Researcher: This site on the small subunit of nitrite reductase (NADH), from Pseudomonadota, puts a strand rich in valine and tryptophan near polar and acidic side chains. How does one nanobody cover greasy surface while satisfying the polar groups around it?

The target sequence is: MSQSTTQRVESLTNTDAWQAVCEQRDLVSNSGVVVWHDGAQVALFYLPGVHGKTLYAVDNHDPQSGANVIGRGLVGSLKGDLVVASPIYKQHFRLEDGSCLEYPQQRLRVWPVRLNGGVVEVGVA

The starting nanobody is: QLQLVESGGGLVQAGGSMRLSCAASRNIAGDQVGWHRQAPGKQRELVAKIGKSVPSYADSVKGRFTISRDNTKNTVYLQMNSLKVEDTAVYYCAAFIQADNEVYWGQGTQVTVSS

The two are predicted to dock like this:
Amino acid sequence: MSQSTTQRVESLTNTDAWQAVCEQRDLVSNSGVVVWHDGAQVALFYLPGVHGKTLYAVDNHDPQSGANVIGRGLVGSLKGDLVVASPIYKQHFRLEDGSCLEYPQQRLRVWPVRLNGGVVEVGVA
Amino acid sequence: QLQLVESGGGLVQAGGSMRLSCAASRNIAGDQVGWHRQAPGKQRELVAKIGKSVPSYADSVKGRFTISRDNTKNTVYLQMNSLKVEDTAVYYCAAFIQADNEVYWGQGTQVTVSS
Repeated sequence: MSQSTTQRVESLTNTDAWQAVCEQRDLVSNSGVVVWHDGAQVALFYLPGVHGKTLYAVDNHDPQSGANVIGRGLVGSLKGDLVVASPIYKQHFRLEDGSCLEYPQQRLRVWPVRLNGGVVEVGVA
Repeated sequence: QLQLVESGGGLVQAGGSMRLSCAASRNIAGDQVGWHRQAPGKQRELVAKIGKSVPSYADSVKGRFTISRDNTKNTVYLQMNSLKVEDTAVYYCAAFIQADNEVYWGQGTQVTVSS
């Protein structure tokens, strides 16, 4: 009976709030697909063939430009980090934690994301 | 530019059923559409959404509510069964249009569940 009692952990952990947002086949390899989840635009980056995580989820909102454009950014590798470049001002955000290489005060929120039986699910940030 | 018009709300007894409709002013096939609700004094919360992929539901409505779409009518539906007093809220239709990177909202329809 013990396993069910933790499901009432409130909004702070909300670990049971995985929601389907698209299917794996809706993703574009090495590019961003934008979904609307939990009141935010979330850019999904599908990186098959890269060691480690295959799927990353970050805010689509670019804190410097104010535009919802991160999903249109170019993905690359800089100094061993997977990054996305803003299409507007070209600053680079690390896909792993959302930190900006050029401007320490800029950060994208990162979202838990997973593949579950061919369905892409996003959690609570 | 997109307009969303909700209909179907009203008063219903607990345990009853109701169907909400969200009519869009233009083709929304393939775009994400969802229902949100806001009870008095509460934050607006997602109820259900559907798009290019499988539907998704809030835990509080799973098994009782069903979202569906009829793309020939540019309309999304929310079938609400086994209604509870806590389902009382204003229900809003929302669409995320990927081509615009914009969310469009309807004006809302009141659902009141009486005991």

Modeller: None of these binders has been made or assayed; structures and outcomes alike are computed. Numbering is sequential along each chain, without an antibody scheme, and all mutations are in the binder. At the start, binder H36, A94, F96, V103 and W105 gather around target W36, while binder Q32, K49, Q98 and N101 supply hydrogen bonds. This is our first working design.

Researcher: What happens with K to Y at position 49 and V to W at position 103?

Modeller: The modelled interface deteriorates sharply. K49 in CDR2 hydrogen-bonds to target H37, and V103 in CDR3 rests against target W36. The mutant has no reliable pose, so crowding by two aromatic rings is only an inference.

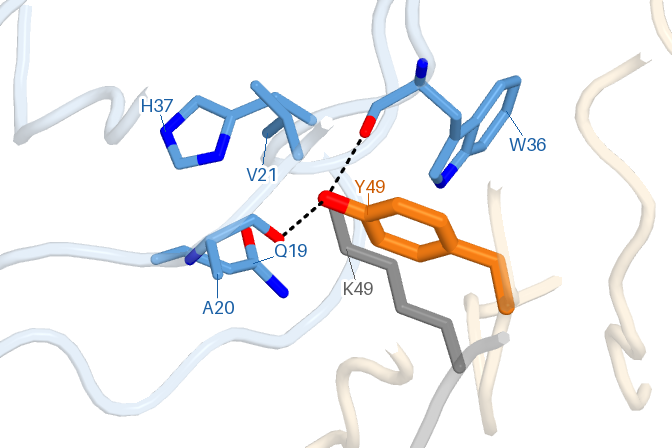
K to Y at position 49, with the old side chain gray, the new one orange, and target residues including Q19, W36 and H37 blue. Throughout, dashed lines are the polar contacts of just the one model drawn; some don't hold up in repeat predictions, and the text doesn't count them.

Researcher: And V to I at position 54 with F to G at position 96?

Modeller: The modelled interaction gets weaker, and the binder's placement becomes uncertain. V54 in CDR2 only grazes the target, whereas F96 in CDR3 covers target V34, V35, W36 and Q41. Removing that ring is the likelier cause, though the mutations are not separated.

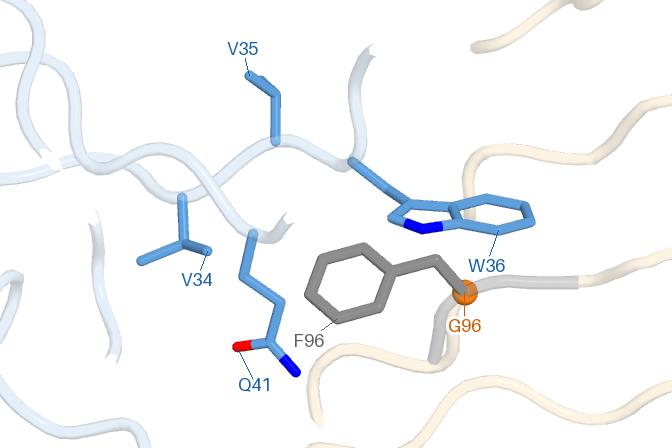
F to G at position 96, overlaid on the earlier pose, with target V34, V35, W36 and Q41.

Researcher: What about Q to G at position 32 and F to L at position 96?

Modeller: The modelled interaction is far weaker, with no dependable pose. Q32 in CDR1 lies against target V35 and hydrogen-bonds to the backbone of target W36. Glycine has no side chain for either job, and leucine probably covers the strand less well than phenylalanine.

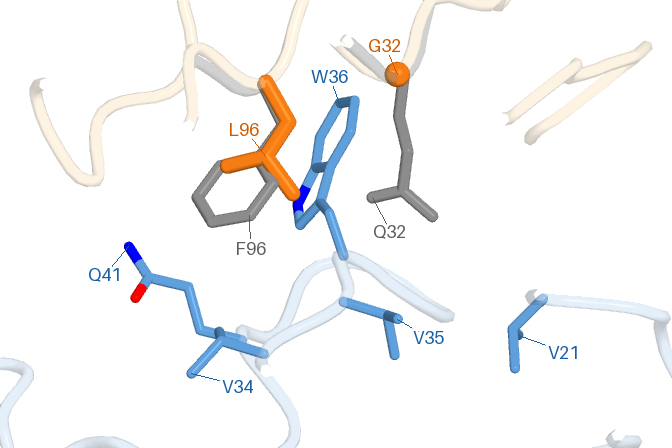
Q to G at position 32 and F to L at position 96, overlaid on the earlier pose, with target V34, V35 and W36.

Researcher: How do S to T at position 56 and E to H at position 102 fare?

Modeller: The modelled interface deteriorates and the pose becomes doubtful. S56 in CDR2 merely brushes target Q19 and A20, as E102 in CDR3 does target Q41. Such faint contacts do not explain the loss.

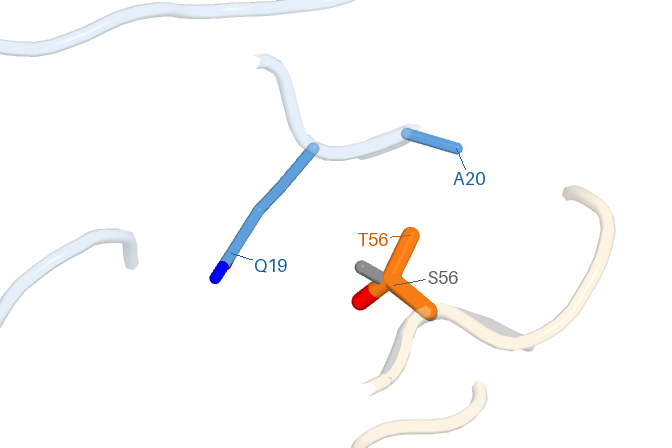
S to T at position 56, overlaid on the earlier pose, with target Q19 and A20.

Researcher: And S to H at position 56 with Q to R at position 98?

Modeller: The modelled interface improves, making this the working design. H56 now lies against target Q19. R98 in CDR3 keeps glutamine's hydrogen bond to the backbone of target V34 and also reaches target V33. In CDR2, K52 gains a salt bridge to target D26, and S53 a hydrogen bond to target E23. The broader contact plausibly helps, but neither mutation can take sole credit.

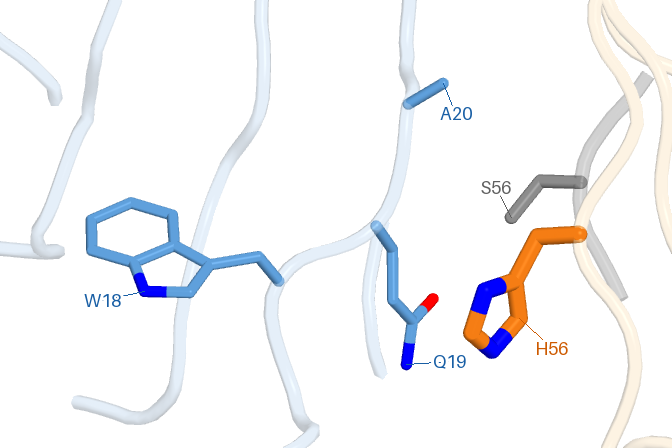
S to H at position 56, with target W18, Q19 and A20.

Researcher: What follows from Q to Y at position 32 and K to Y at position 52?

Modeller: A much weaker modelled interaction, without a trustworthy pose. Tyrosine cannot reproduce the salt bridge from K52 to target D26, and may be too bulky where Q32 meets the backbone of target W36.

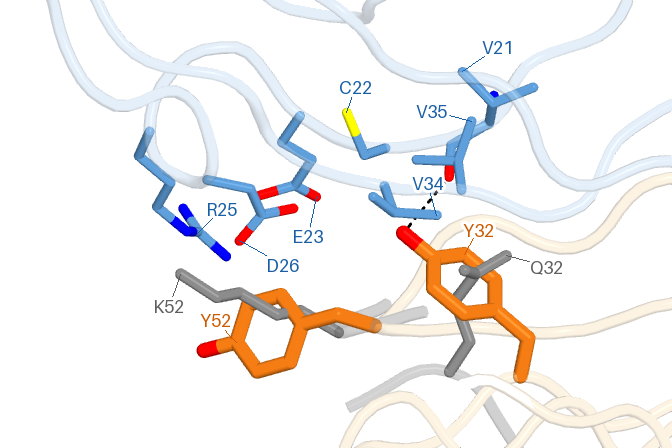
Q to Y at position 32 and K to Y at position 52, with target E23, D26, V34 and V35.

Researcher: What about F to L at position 96 and N to H at position 101?

Modeller: The modelled interface deteriorates badly, and no clear pose emerges. N101 in CDR3 hydrogen-bonds through its backbone to target Q41, and also bonds to the backbone of target N68. Histidine may not match that geometry, while leucine gives up the flat ring against target W36.

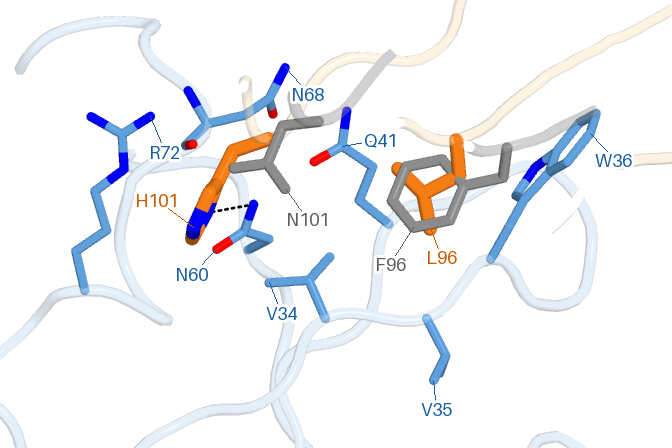
F to L at position 96 and N to H at position 101, with target W36, Q41 and N68.

Researcher: And P to S at position 55 with R to I at position 98?

Modeller: The modelled interaction gets stronger, and both mutations enter the working design. P55 in CDR2 has no persistent contact, while serine grazes target A20. I98 loses arginine's contacts with target V33 and V34, but binder V54 settles against target C22. Replacing proline may let CDR2 adjust; the contacts alone do not clearly explain the gain.

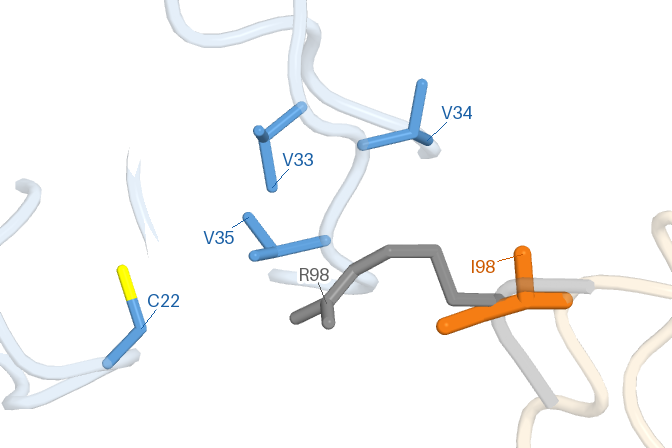
R to I at position 98, with target C22, V33, V34 and V35.

Researcher: How about H to A at position 56 and N to G at position 101?

Modeller: The modelled interaction weakens. In the working design, H56 touches target Q19 and hydrogen-bonds to the backbone of target A20. The mutant shifts, bringing A56 against target E10 and L12 and breaking the bond from S53 to target E23. G101 still bonds to target Q41 and N68 through its backbone.

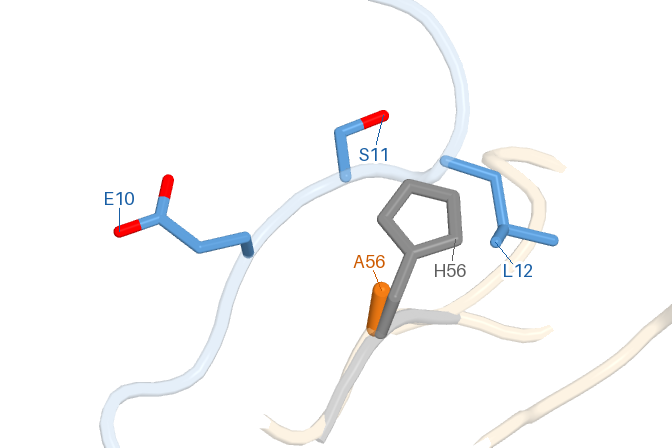
H to A at position 56, with the old binder overlaid on the new pose beside target E10, S11 and L12.

Researcher: And D to N at position 31 with H to A at position 56?

Modeller: Here the modelled interface deteriorates greatly. Position 31 in CDR1 makes no lasting contact either way. A56 again moves to target E10 and L12, and binder K49 and S53 lose hydrogen bonds to target Q19 and E23, respectively. The shared shift suggests that histidine helps hold CDR2 in place.

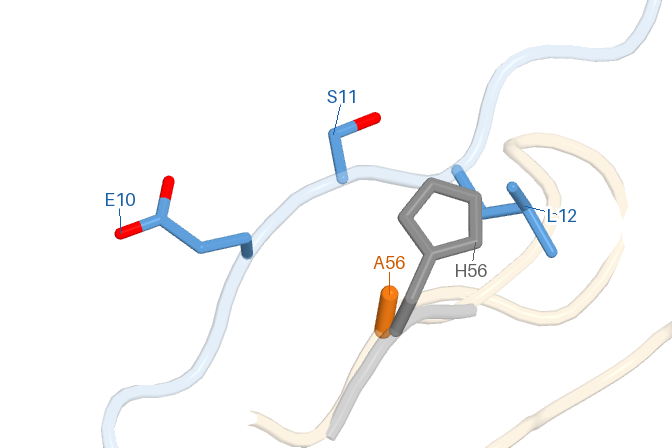
H to A at position 56 near target E10, S11 and L12, with the old binder overlaid on the new pose.

Researcher: What do Q to I at position 32 and K to N at position 52 do?

Modeller: They make the modelled interaction far weaker and leave the pose unresolved. K52 only brushes target D26 in this working design, so I suspect position 32, where isoleucine's side chain cannot hydrogen-bond to the backbone of target W36.

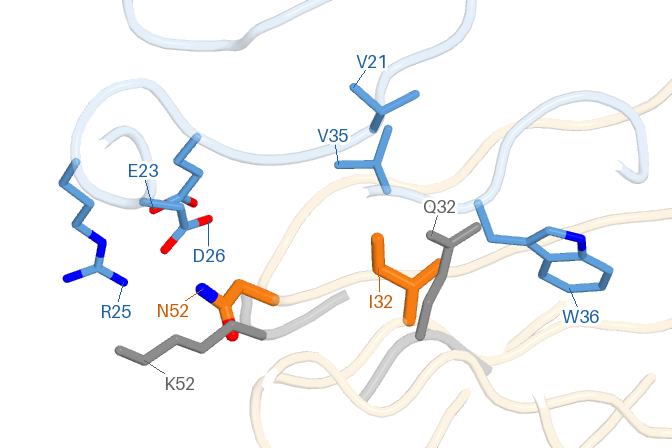
Q to I at position 32 and K to N at position 52, with target D26, V35 and W36.

Researcher: What about S to Y at position 53 and F to Y at position 96?

Modeller: The modelled interface deteriorates severely, with no credible placement. Tyrosine may be too long to preserve the bond from S53 to target E23, and an added hydroxyl may fit poorly where F96 meets target V34 through W36. Either could be responsible.

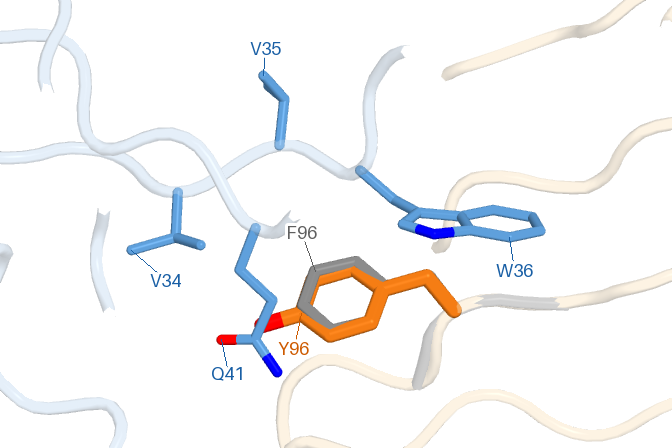
F to Y at position 96, overlaid on the earlier pose, with target V34, V35, W36 and Q41.

Researcher: And H to T at position 56 with A to D at position 94?

Modeller: The modelled interaction becomes much weaker, and the pose is uncertain. A94 in CDR3 sits against target W36, where burying a charge is probably costly. Threonine may also fall short of histidine's contacts with target Q19 and A20.

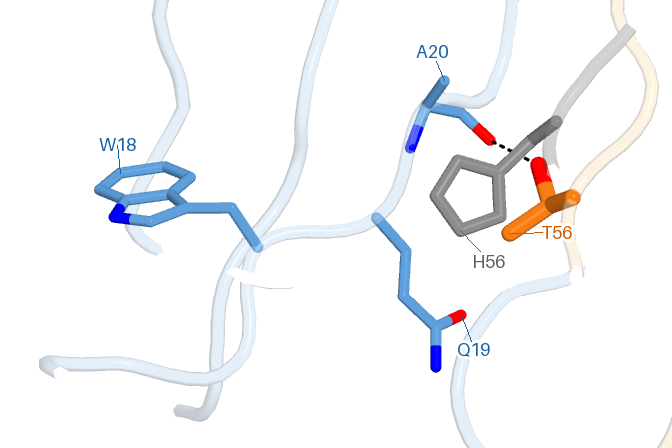
H to T at position 56, with target W18, Q19 and A20.

Researcher: How do Q to M at position 32 and H to L at position 56 fare?

Modeller: The modelled interface deteriorates steeply, leaving no reliable pose. Q32 and H56 hydrogen-bond to the target backbone at W36 and A20, respectively. Their replacements are similar in size but nonpolar, suggesting that filling the space is not enough.

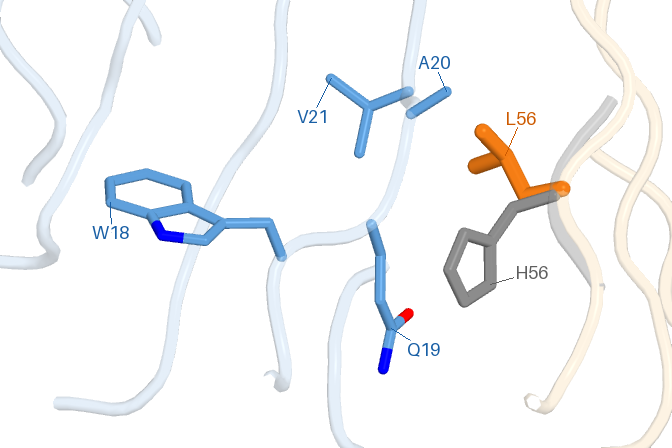
H to L at position 56, overlaid on the earlier pose, with target W18, Q19, A20 and V21.

Researcher: What about V to W at position 54 and F to T at position 96?

Modeller: The modelled interaction gets far weaker, and the binder cannot be placed with confidence. V54 fits against target A20, C22 and E23, where tryptophan may be too large. Threonine probably leaves bare much of the target strand that F96 covers.

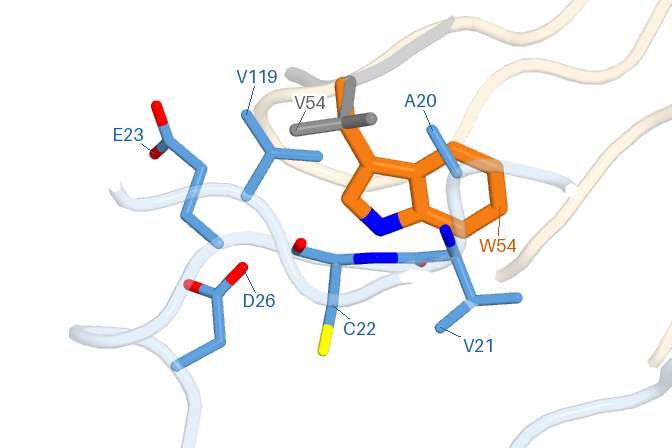
V to W at position 54, overlaid on the earlier pose, with target A20, C22, E23 and V119.

Researcher: And K to R at position 52 with I to R at position 98?

Modeller: The modelled interface improves, and this mutant becomes the working design. Where lysine only grazes target D26, R52 forms salt bridges with target E23 and D26, and lies against target R25 despite their like charges. Arginine's broad charged group plausibly suits the paired acids. R98 restores the bond to the backbone of target V34, while binder Q32 and V54 gain contact with target V35 and V119, respectively. Either mutation, or both, may drive the gain.

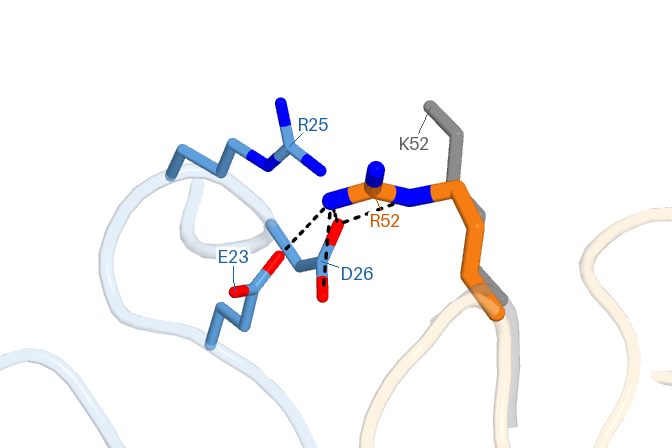
K to R at position 52, with target E23, R25 and D26.

Researcher: Which design ranks highest overall?

Modeller: That working design, whose modelled interface is confidently placed and far better than the starting one. It carries K to R at position 52, P to S at position 55, S to H at position 56 and Q to R at position 98.

Its sequence is: QLQLVESGGGLVQAGGSMRLSCAASRNIAGDQVGWHRQAPGKQRELVAKIGRSVSHYADSVKGRFTISRDNTKNTVYLQMNSLKVEDTAVYYCAAFIRADNEVYWGQGTQVTVSS

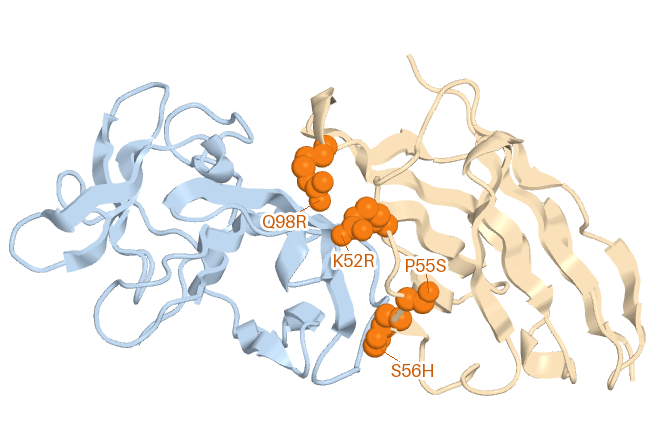
The whole complex, with the target pale blue, the binder pale orange and side chains that differ from the start as orange spheres.

Researcher: What does this target want from a binder?

Modeller: The predictions favor a hydrophobic center bordered by hydrogen bonds, although paired mutations make each position's role an inference. Binder F96 and V103 cover target W36, while polar Q32, R98 and N101 reach the target's backbone. In CDR2, they favor arginine at 52 facing target E23 and D26, a small hydrogen-bonding residue at 53, a compact hydrophobe at 54, perhaps serine over proline at 55, and lysine at 49 and histidine at 56 beside target Q19. They argue against replacing binder F96, stripping the polar groups from 32 or 56, placing a charge at 94, or adding bulky aromatics at 32, 49, 52 through 54, or 103.